# Mutating a minibinder against a putative aspartyl protease

The target is a putative aspartyl protease from Mucilaginibacter.

Target sequence: MSYNLKVLTNGLVICEISVVNPGTGKTATCNALIDTGAEITLLCPSVFDELEFNDNQLAEGGTSSLDGDGKSKVAIVDMKLPSTNWTSFRTLVYRKDISKRVEYDAIIGVNILRNYQFVYHGAKKTAWLDEV

Starting binder sequence: SKFLKDFKKFLRELEPIIKRAEEDAKKKGNPIKINIIPEEYDDMSDDSLKKIGKIIFEDLSKKVPKKDRKEYKKLLKKFLKKINQ

Computed backbone of the complex, before any changes:
Amino acid sequence: MSYNLKVLTNGLVICEISVVNPGTGKTATCNALIDTGAEITLLCPSVFDELEFNDNQLAEGGTSSLDGDGKSKVAIVDMKLPSTNWTSFRTLVYRKDISKRVEYDAIIGVNILRNYQFVYHGAKKTAWLDEV
Amino acid sequence: SKFLKDFKKFLRELEPIIKRAEEDAKKKGNPIKINIIPEEYDDMSDDSLKKIGKIIFEDLSKKVPKKDRKEYKKLLKKFLKKINQ
């Protein structure tokens, strides 16, 4: 099974994602950057806060190696690519500011990508995830 | 912490069950990934781990194949005893 991704003119690989608060079913959609250089998966504050996690769903994770901030809010989401059967259940996401970019509000890191063959053909501006 | 070590051990004990659940779903035409990685939790406090673990494990049983549910429930009961201090 292959899941097509969008390659922007600047070479960034983007996909639309749906993230779900598993306790309530509250859902948010956003664009995510595919980033093989990221160890973790991030949601910007506006997307993370839209999921309306209760105090009993919110945790803190140490990320001093990422930005030197020490602690970040974290939660568990279920993640989907809309219009596909791609799902990532029980995905840990960090609430983090991401560069002020209009192209994406989330970063999908290698904690997810390690489950797939990621193919990127920059010259053809094509990219996809293959089930392995 | 001691709880972190036990939590990660529990997640590692779940790995074979998770892999079989993913294979079963793929055979049924609805591939899923259950994205639990023990090393992601290394910097969390015991209170945070208890919150995260409860969310992960309470809703996961429906994804576990029927043949593995007894083993899964045994592991879950062991984990819940540890979070009760």

All structures and binding effects here are computed predictions, not measurements.

1. The first mutation is I56→T, in the binder's third helix, where isoleucine rests against target I76. For this mutant, we'd expect binding on par with the starting design's, which remains the current lead. Threonine lies against target R90 instead, and binder Y41 leaves target L92. Position 56 apparently tolerates a smaller, more polar side chain.

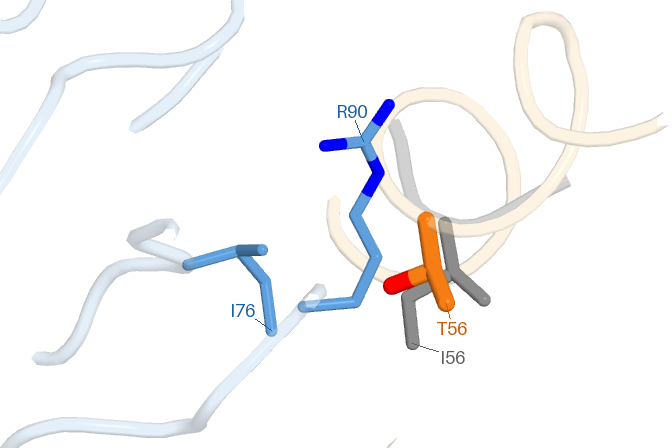
Binder mutation I56→T near target I76 and R90, with the old side chain gray, the new one orange and target residues blue. In every panel, a dashed line is a polar contact in that particular model; the text goes by what most predictions agree on, which may be fewer bonds.

2. K33→F changes a loop lysine that forms a salt bridge with target E131, touches N115 and Y116, and pairs its backbone with T87 and F89. Predicted affinity holds, and the lead stays. Phenylalanine keeps the pairing and lies against target W86, N115 and Y116. Its extra packing may offset the loss of the salt bridge and of binder N35's hydrogen bond to the target N111 backbone.

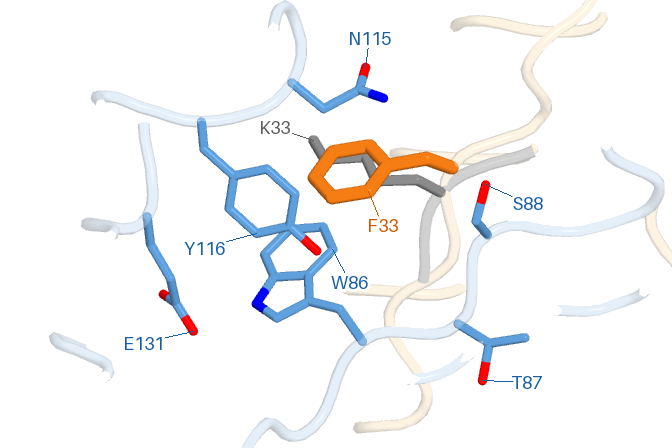
K33→F with target W86, T87, S88, N115, Y116 and E131.

3. In E40→Q + I56→R, the second-helix glutamate touches target L92 and hydrogen-bonds to N111, while the isoleucine touches target I76. My guess from the models is that binding is essentially unchanged, so neither mutation is kept. Glutamine retains only L92. Arginine still reaches I76 and adds a hydrogen bond to the target R90 backbone, so gains and losses may cancel.

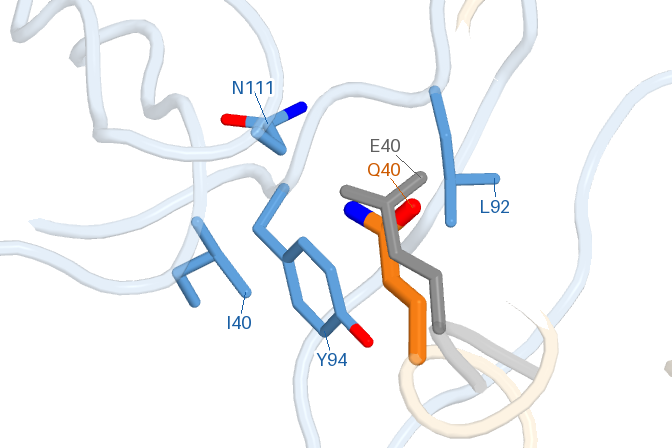
E40→Q with target I40, L92, Y94 and N111.

4. M44→I + I55→L alters a loop methionine lying on target V74 and L92, and a third-helix isoleucine lying on target Q57 and I76. Predicted binding probably deteriorates, and the pair is dropped. The new I44 keeps both partners, but L55 only grazes its neighbors, and binder K51 loses its hydrogen bond to the target L58 backbone. Leucine's different branching may fit less snugly, though either mutation could be responsible.

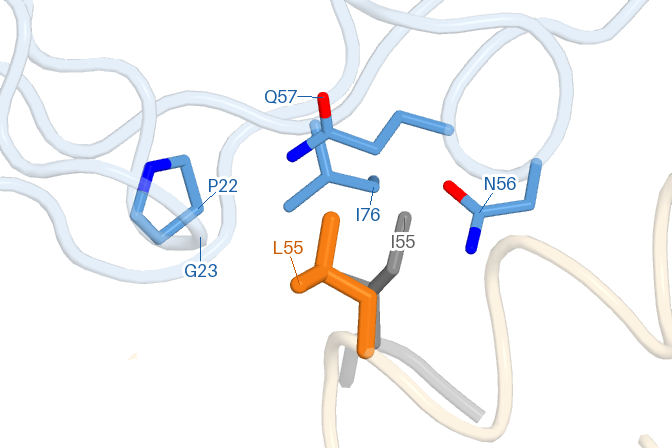
I55→L with target P22, G23, N56, Q57 and I76.

5. I34→K + I56→N replaces a loop isoleucine that just brushes target F89, along with the one resting on target I76. We'd expect much weaker binding than the current lead's, and the mutant is discarded. It cannot be placed reliably on the target, so there are no contacts to interpret. Since position 56 has accepted polar residues, suspicion falls on 34, but this pair cannot settle the matter.

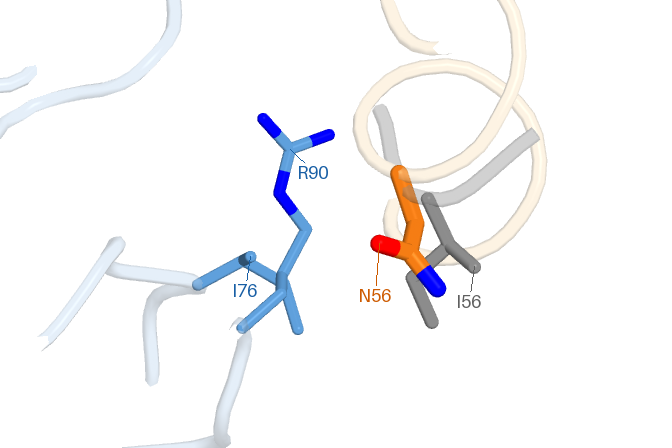
I56→N with target I76 and R90.

6. N35→F + I37→L changes two loop residues. The asparagine pairs its backbone with target F89 and hydrogen-bonds to N115 and the N111 backbone, while the isoleucine touches target N111 and R114. As a result of these mutations, computed affinity decreases, and the lead stands. Leucine keeps its partners. Phenylalanine nestles among target F89, T91, I112, N115 and Y116, but loses both side-chain hydrogen bonds, and its backbone now pairs with R90. Its bulk may push the loop out of register.

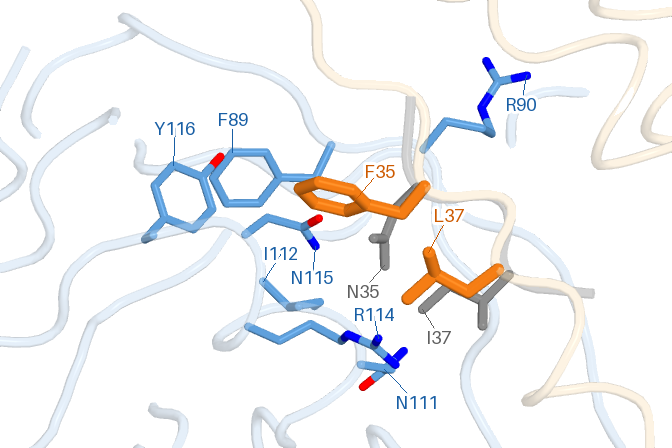
N35→F + I37→L with target F89, R90, N111, I112, R114, N115 and Y116.

7. S61→A + K63→Y falls in the loop after the third helix, where serine has no lasting target contact and lysine touches target F89. My reading of the prediction is that binding strengthens, and this mutant becomes the current lead. Neither new residue holds a steady contact, and binder K33 loses its backbone pairing with target T87. The contacts do not explain the gain, and neither mutation can take the credit alone.

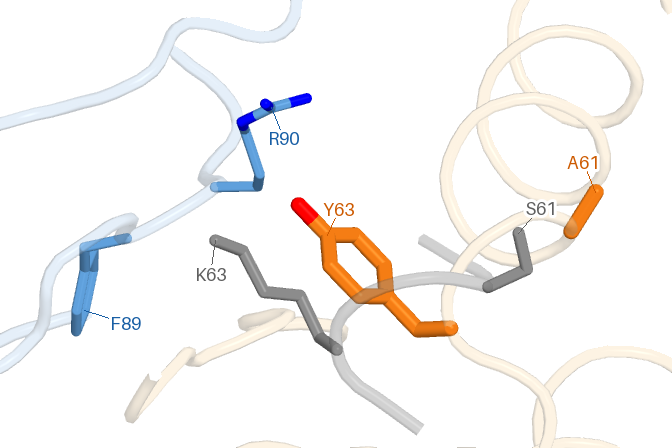
S61→A + K63→Y with target F89 and R90.

8. On this new lead comes N35→Q + I36→A. The loop asparagine hydrogen-bonds to target N115 and the N111 backbone, and its neighbor has no regular partner. Modelled binding probably deteriorates sharply, so both are left behind. Glutamine turns to target S88, F89, R90 and T91, while alanine makes no steady contact. One extra methylene may spoil the polar fit at 35, although trimming I36 could also matter.

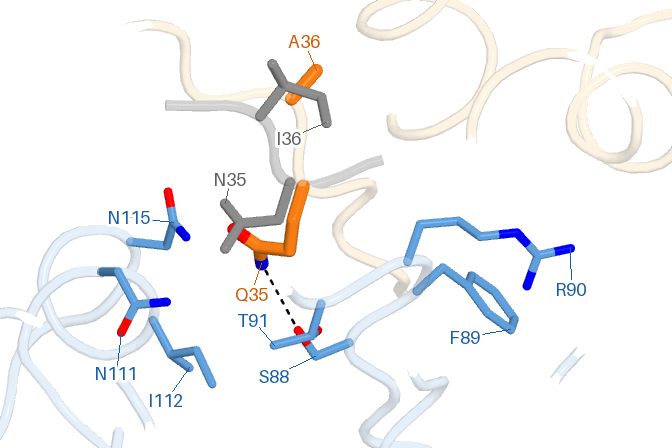
N35→Q + I36→A with target S88, F89, R90, T91, N111, I112 and N115.

9. I34→A + Y63→F changes an isoleucine that now skims target R90 and a tyrosine with no consistent partner. We'd expect this mutant to bind far more weakly than the current lead, which is retained. Alanine hardly reaches target F89, phenylalanine settles against it, and the binder loop gains contacts with target N85 and T87. These additions do not account for the drop. Both mutants that replace I34 fare badly, hinting that it supports the loop, but each carries a second mutation.

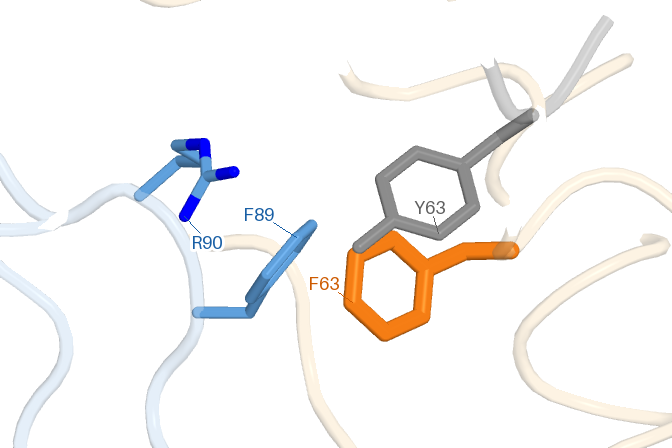
Y63→F with target F89 and R90.

10. N30→T + P31→L sits early in that same loop, where asparagine has no stable contact and proline leans on target N85. Predicted affinity decreases, and the pair is set aside. Threonine brushes target T87, while leucine moves onto W86 and pairs its backbone with T87. Proline restricts the backbone, so losing it may cost more than these contacts return, though the threonine may contribute too.

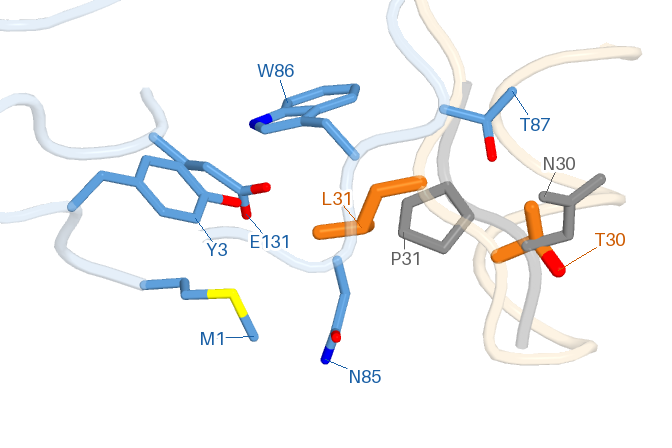
N30→T + P31→L, with the old binder overlaid on the new pose, near target M1, Y3, N85, W86, T87 and E131.

11. D59→Q replaces a loop aspartate that only grazes target R90 in the current lead. My guess from the calculation is that binding stays about the same, and the mutation is not adopted. Glutamine touches target P22 and hydrogen-bonds to its backbone, while its own backbone bonds to R90. Such bonds may add little because they replace bonds to water.

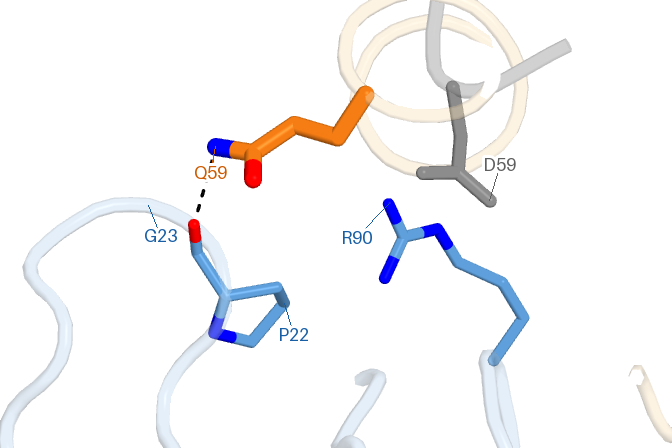
D59→Q with target P22, G23 and R90.

12. E40→M replaces the glutamate that sits on target L92 and hydrogen-bonds to N111. Computed binding probably persists unchanged, as does the lead. Methionine shifts to the target's own E39 and I40, with a backbone hydrogen bond to Y94, while contacts elsewhere come and go. Together with the glutamine mutant, this suggests that neither the charge nor the N111 bond is essential here.

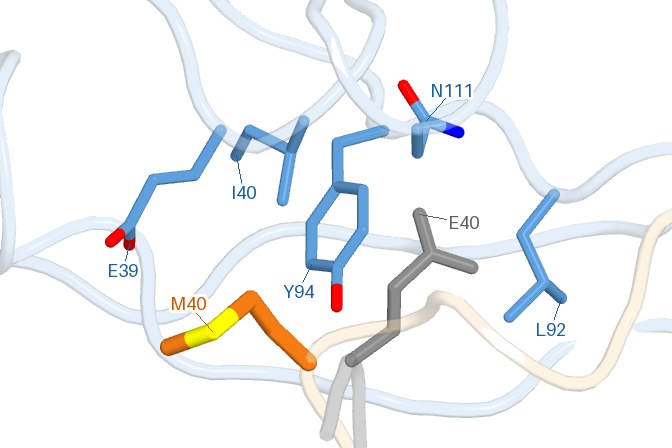
E40→M with target E39, I40, L92, Y94 and N111.

13. N35→H changes only the asparagine that links target N115 and the N111 backbone. We'd expect far weaker binding than the current lead's, so asparagine stays. Histidine keeps the N115 bond and touches target I112, but misses N111. All three larger replacements lose that bond, yet so does K33→F without harm. The likelier requirement is therefore asparagine's overall fit, compact and polar.

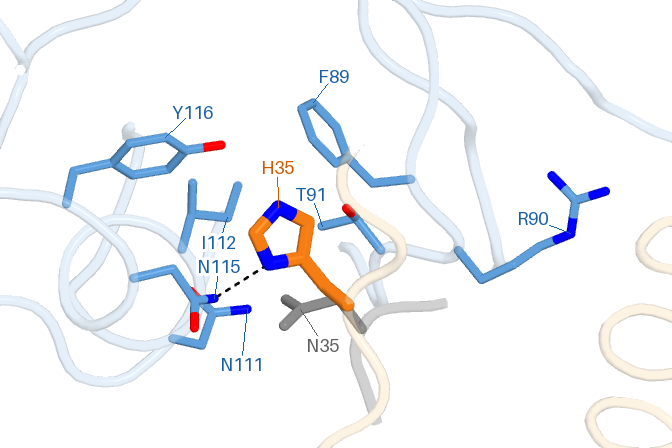
N35→H with target F89, R90, T91, N111, I112, N115 and Y116.

14. K33→Y replaces a lysine that, in the current lead, only brushes target S88, F89 and N115. As a result, modelled affinity falls steeply, and the mutation is rejected. Tyrosine lies against target W86, T87 and Y116 and pairs its backbone with T87 and F89, none of which explains the loss. Phenylalanine is tolerated in the starting design, so the hydroxyl or the changed background may be responsible.

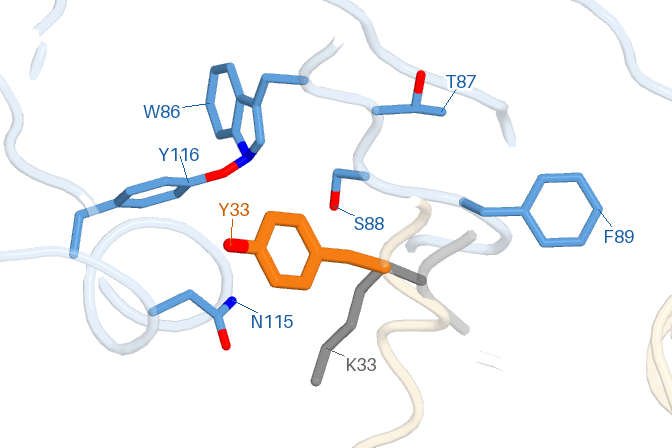
K33→Y with target W86, T87, S88, F89, N115 and Y116.

15. A25→Y + E40→I combines a first-helix alanine that has no steady target contact with the glutamate on target L92 and N111. My reading of the models is that binding weakens greatly, and the lead is unchanged. Tyrosine finds no partner, and isoleucine keeps the packing without the hydrogen bond. Since methionine also lacks that bond, other causes seem likelier: a beta-branched residue may strain the second helix, or tyrosine may crowd the binder's fold.

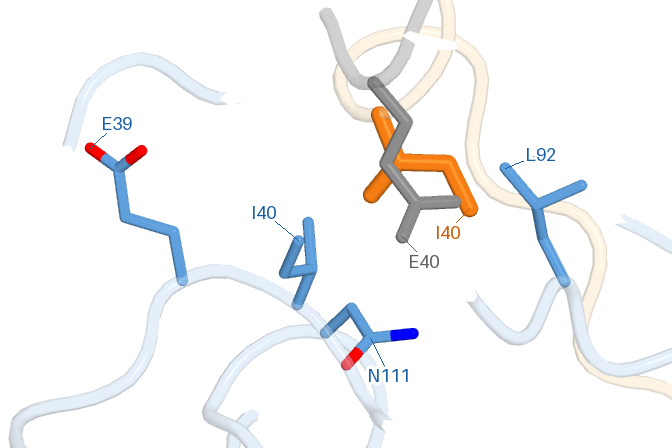
Binder E40→I with target E39, I40, L92 and N111.

16. K33→E + E40→P alters the lysine skimming target S88, F89 and N115, and again the glutamate on L92 and N111. Predicted binding probably deteriorates severely, and neither mutation carries forward. The new E33 hydrogen-bonds to target N115 and Y116, but proline has no lasting contact, and binder I37 leaves target R114. Proline may distort the helix, and the charge reversal may also hurt.

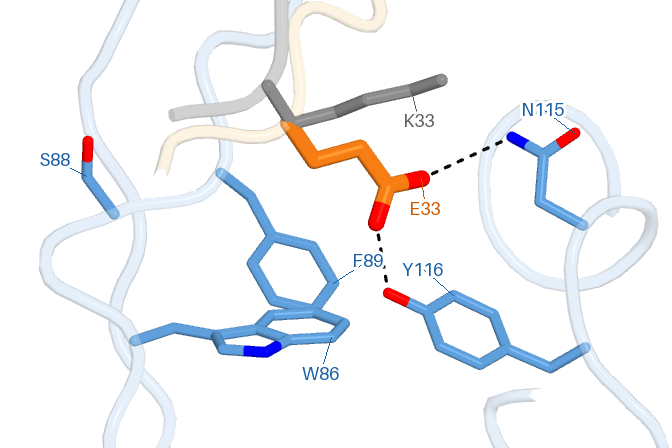
K33→E from the double mutant, with target W86, S88, F89, N115 and Y116.

17. K33→E now appears alone, at the same lightly touching lysine. We'd expect binding far below the current lead's, so lysine remains. Glutamate rests on target F89 and pairs its backbone with S88 and R90, suggesting a shifted register. This mutation suffices for a large loss, so the previous result need not reflect proline. Repulsion from target E131 is plausible, but charge cannot explain the tyrosine mutant, so loop geometry may matter too.

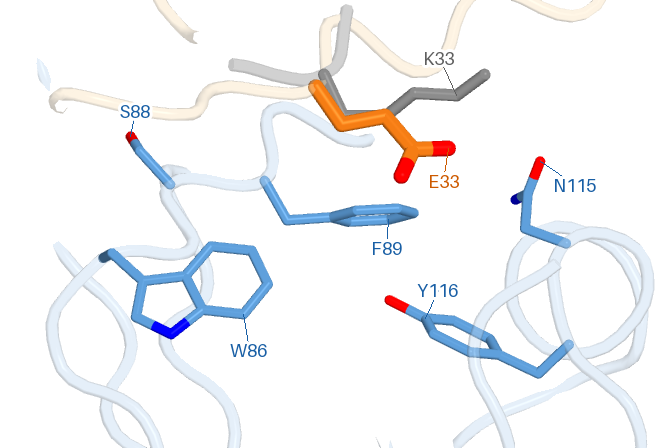
K33→E alone, with target W86, S88, F89, N115 and Y116.

18. K51→L + I55→L changes two third-helix residues. Lysine hydrogen-bonds to the backbone of target D55 and L58, and isoleucine touches target I76. Computed affinity decreases, and the pair is not kept. L51 lies along target N56 through A59, and L55 meets Q57 and I76. Leucine cannot replace lysine's bonds to backbone carbonyls, a plausible cost, although I55→L is common to this mutant and an earlier weaker one.

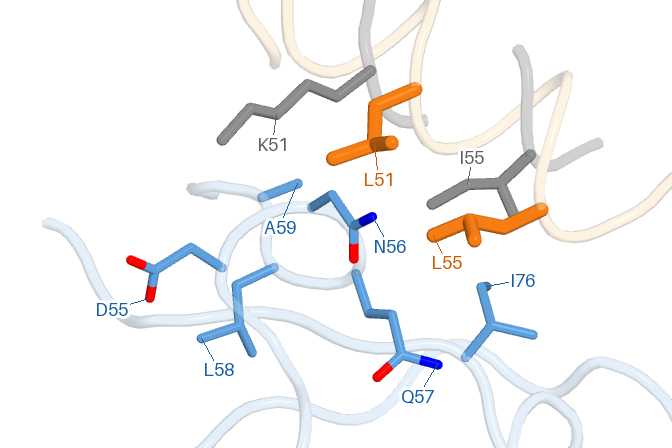
K51→L + I55→L with target D55, N56, Q57, L58, A59 and I76.

19. I52→M replaces a third-helix isoleucine that touches target A59. My guess from the prediction is that binding strengthens, and this mutant becomes the current lead. Methionine reaches target L58 and I76 as well as A59. Binder I34 gains packing on target F89, while binder S48 loses its hydrogen bond to the target E60 backbone. The longer, flexible side chain probably fills this hydrophobic patch better.

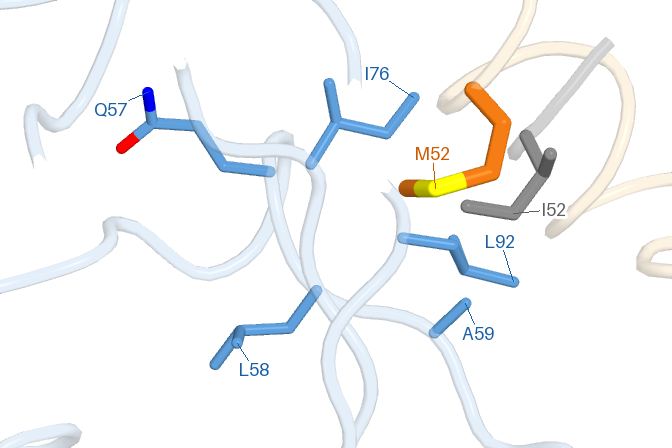
I52→M with target Q57, L58, A59, I76 and L92.

The best design overall carries I52→M + S61→A + K63→Y. It is predicted to bind much better than the starting design, with a confidently modelled interface in which binder Y63 does rest on target F89.

Final binder sequence: SKFLKDFKKFLRELEPIIKRAEEDAKKKGNPIKINIIPEEYDDMSDDSLKKMGKIIFEDLAKYVPKKDRKEYKKLLKKFLKKINQ

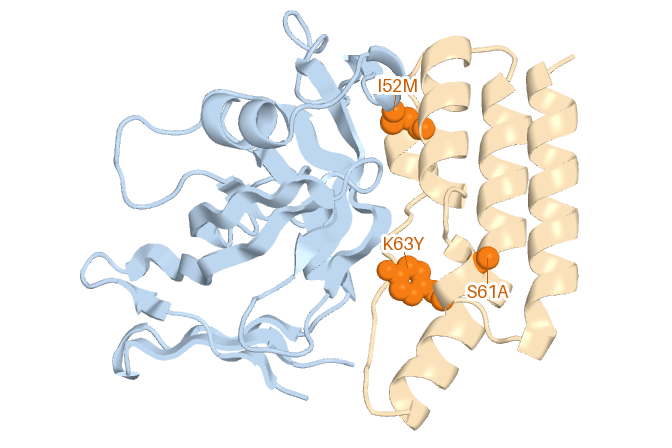
The final complex, with the target pale blue, the binder pale orange and the mutated side chains as orange spheres.

The predictions favor a binder whose loop at 31–37 runs along the target strand around F89, pairing backbone to backbone. The clearest side-chain preferences are a compact, polar asparagine at 35, bonding to target N111 and N115, and lysine at 33. Proline at 31 and isoleucine at 34 also look worth keeping, though they are only ever changed in pairs.

On the third helix, the models favor a flexible hydrophobic methionine at 52 against target L58, A59 and I76. Less certainly, they prefer isoleucine beside it at 55 and a lysine at 51 that can donate hydrogen bonds to the target backbone. Binder positions 40, 41 and 44 cover target L92, and alanine at 61 with tyrosine at 63 is favored as a pair. Positions 40, 56 and 59 accept some substitutions without predicted gain.

The predictions argue against larger residues at 35 and against glutamate or tyrosine at 33, and they leave isoleucine and proline at 40 suspect. They also warn against trusting added contacts alone, since several mutants gain them while their predicted binding weakens.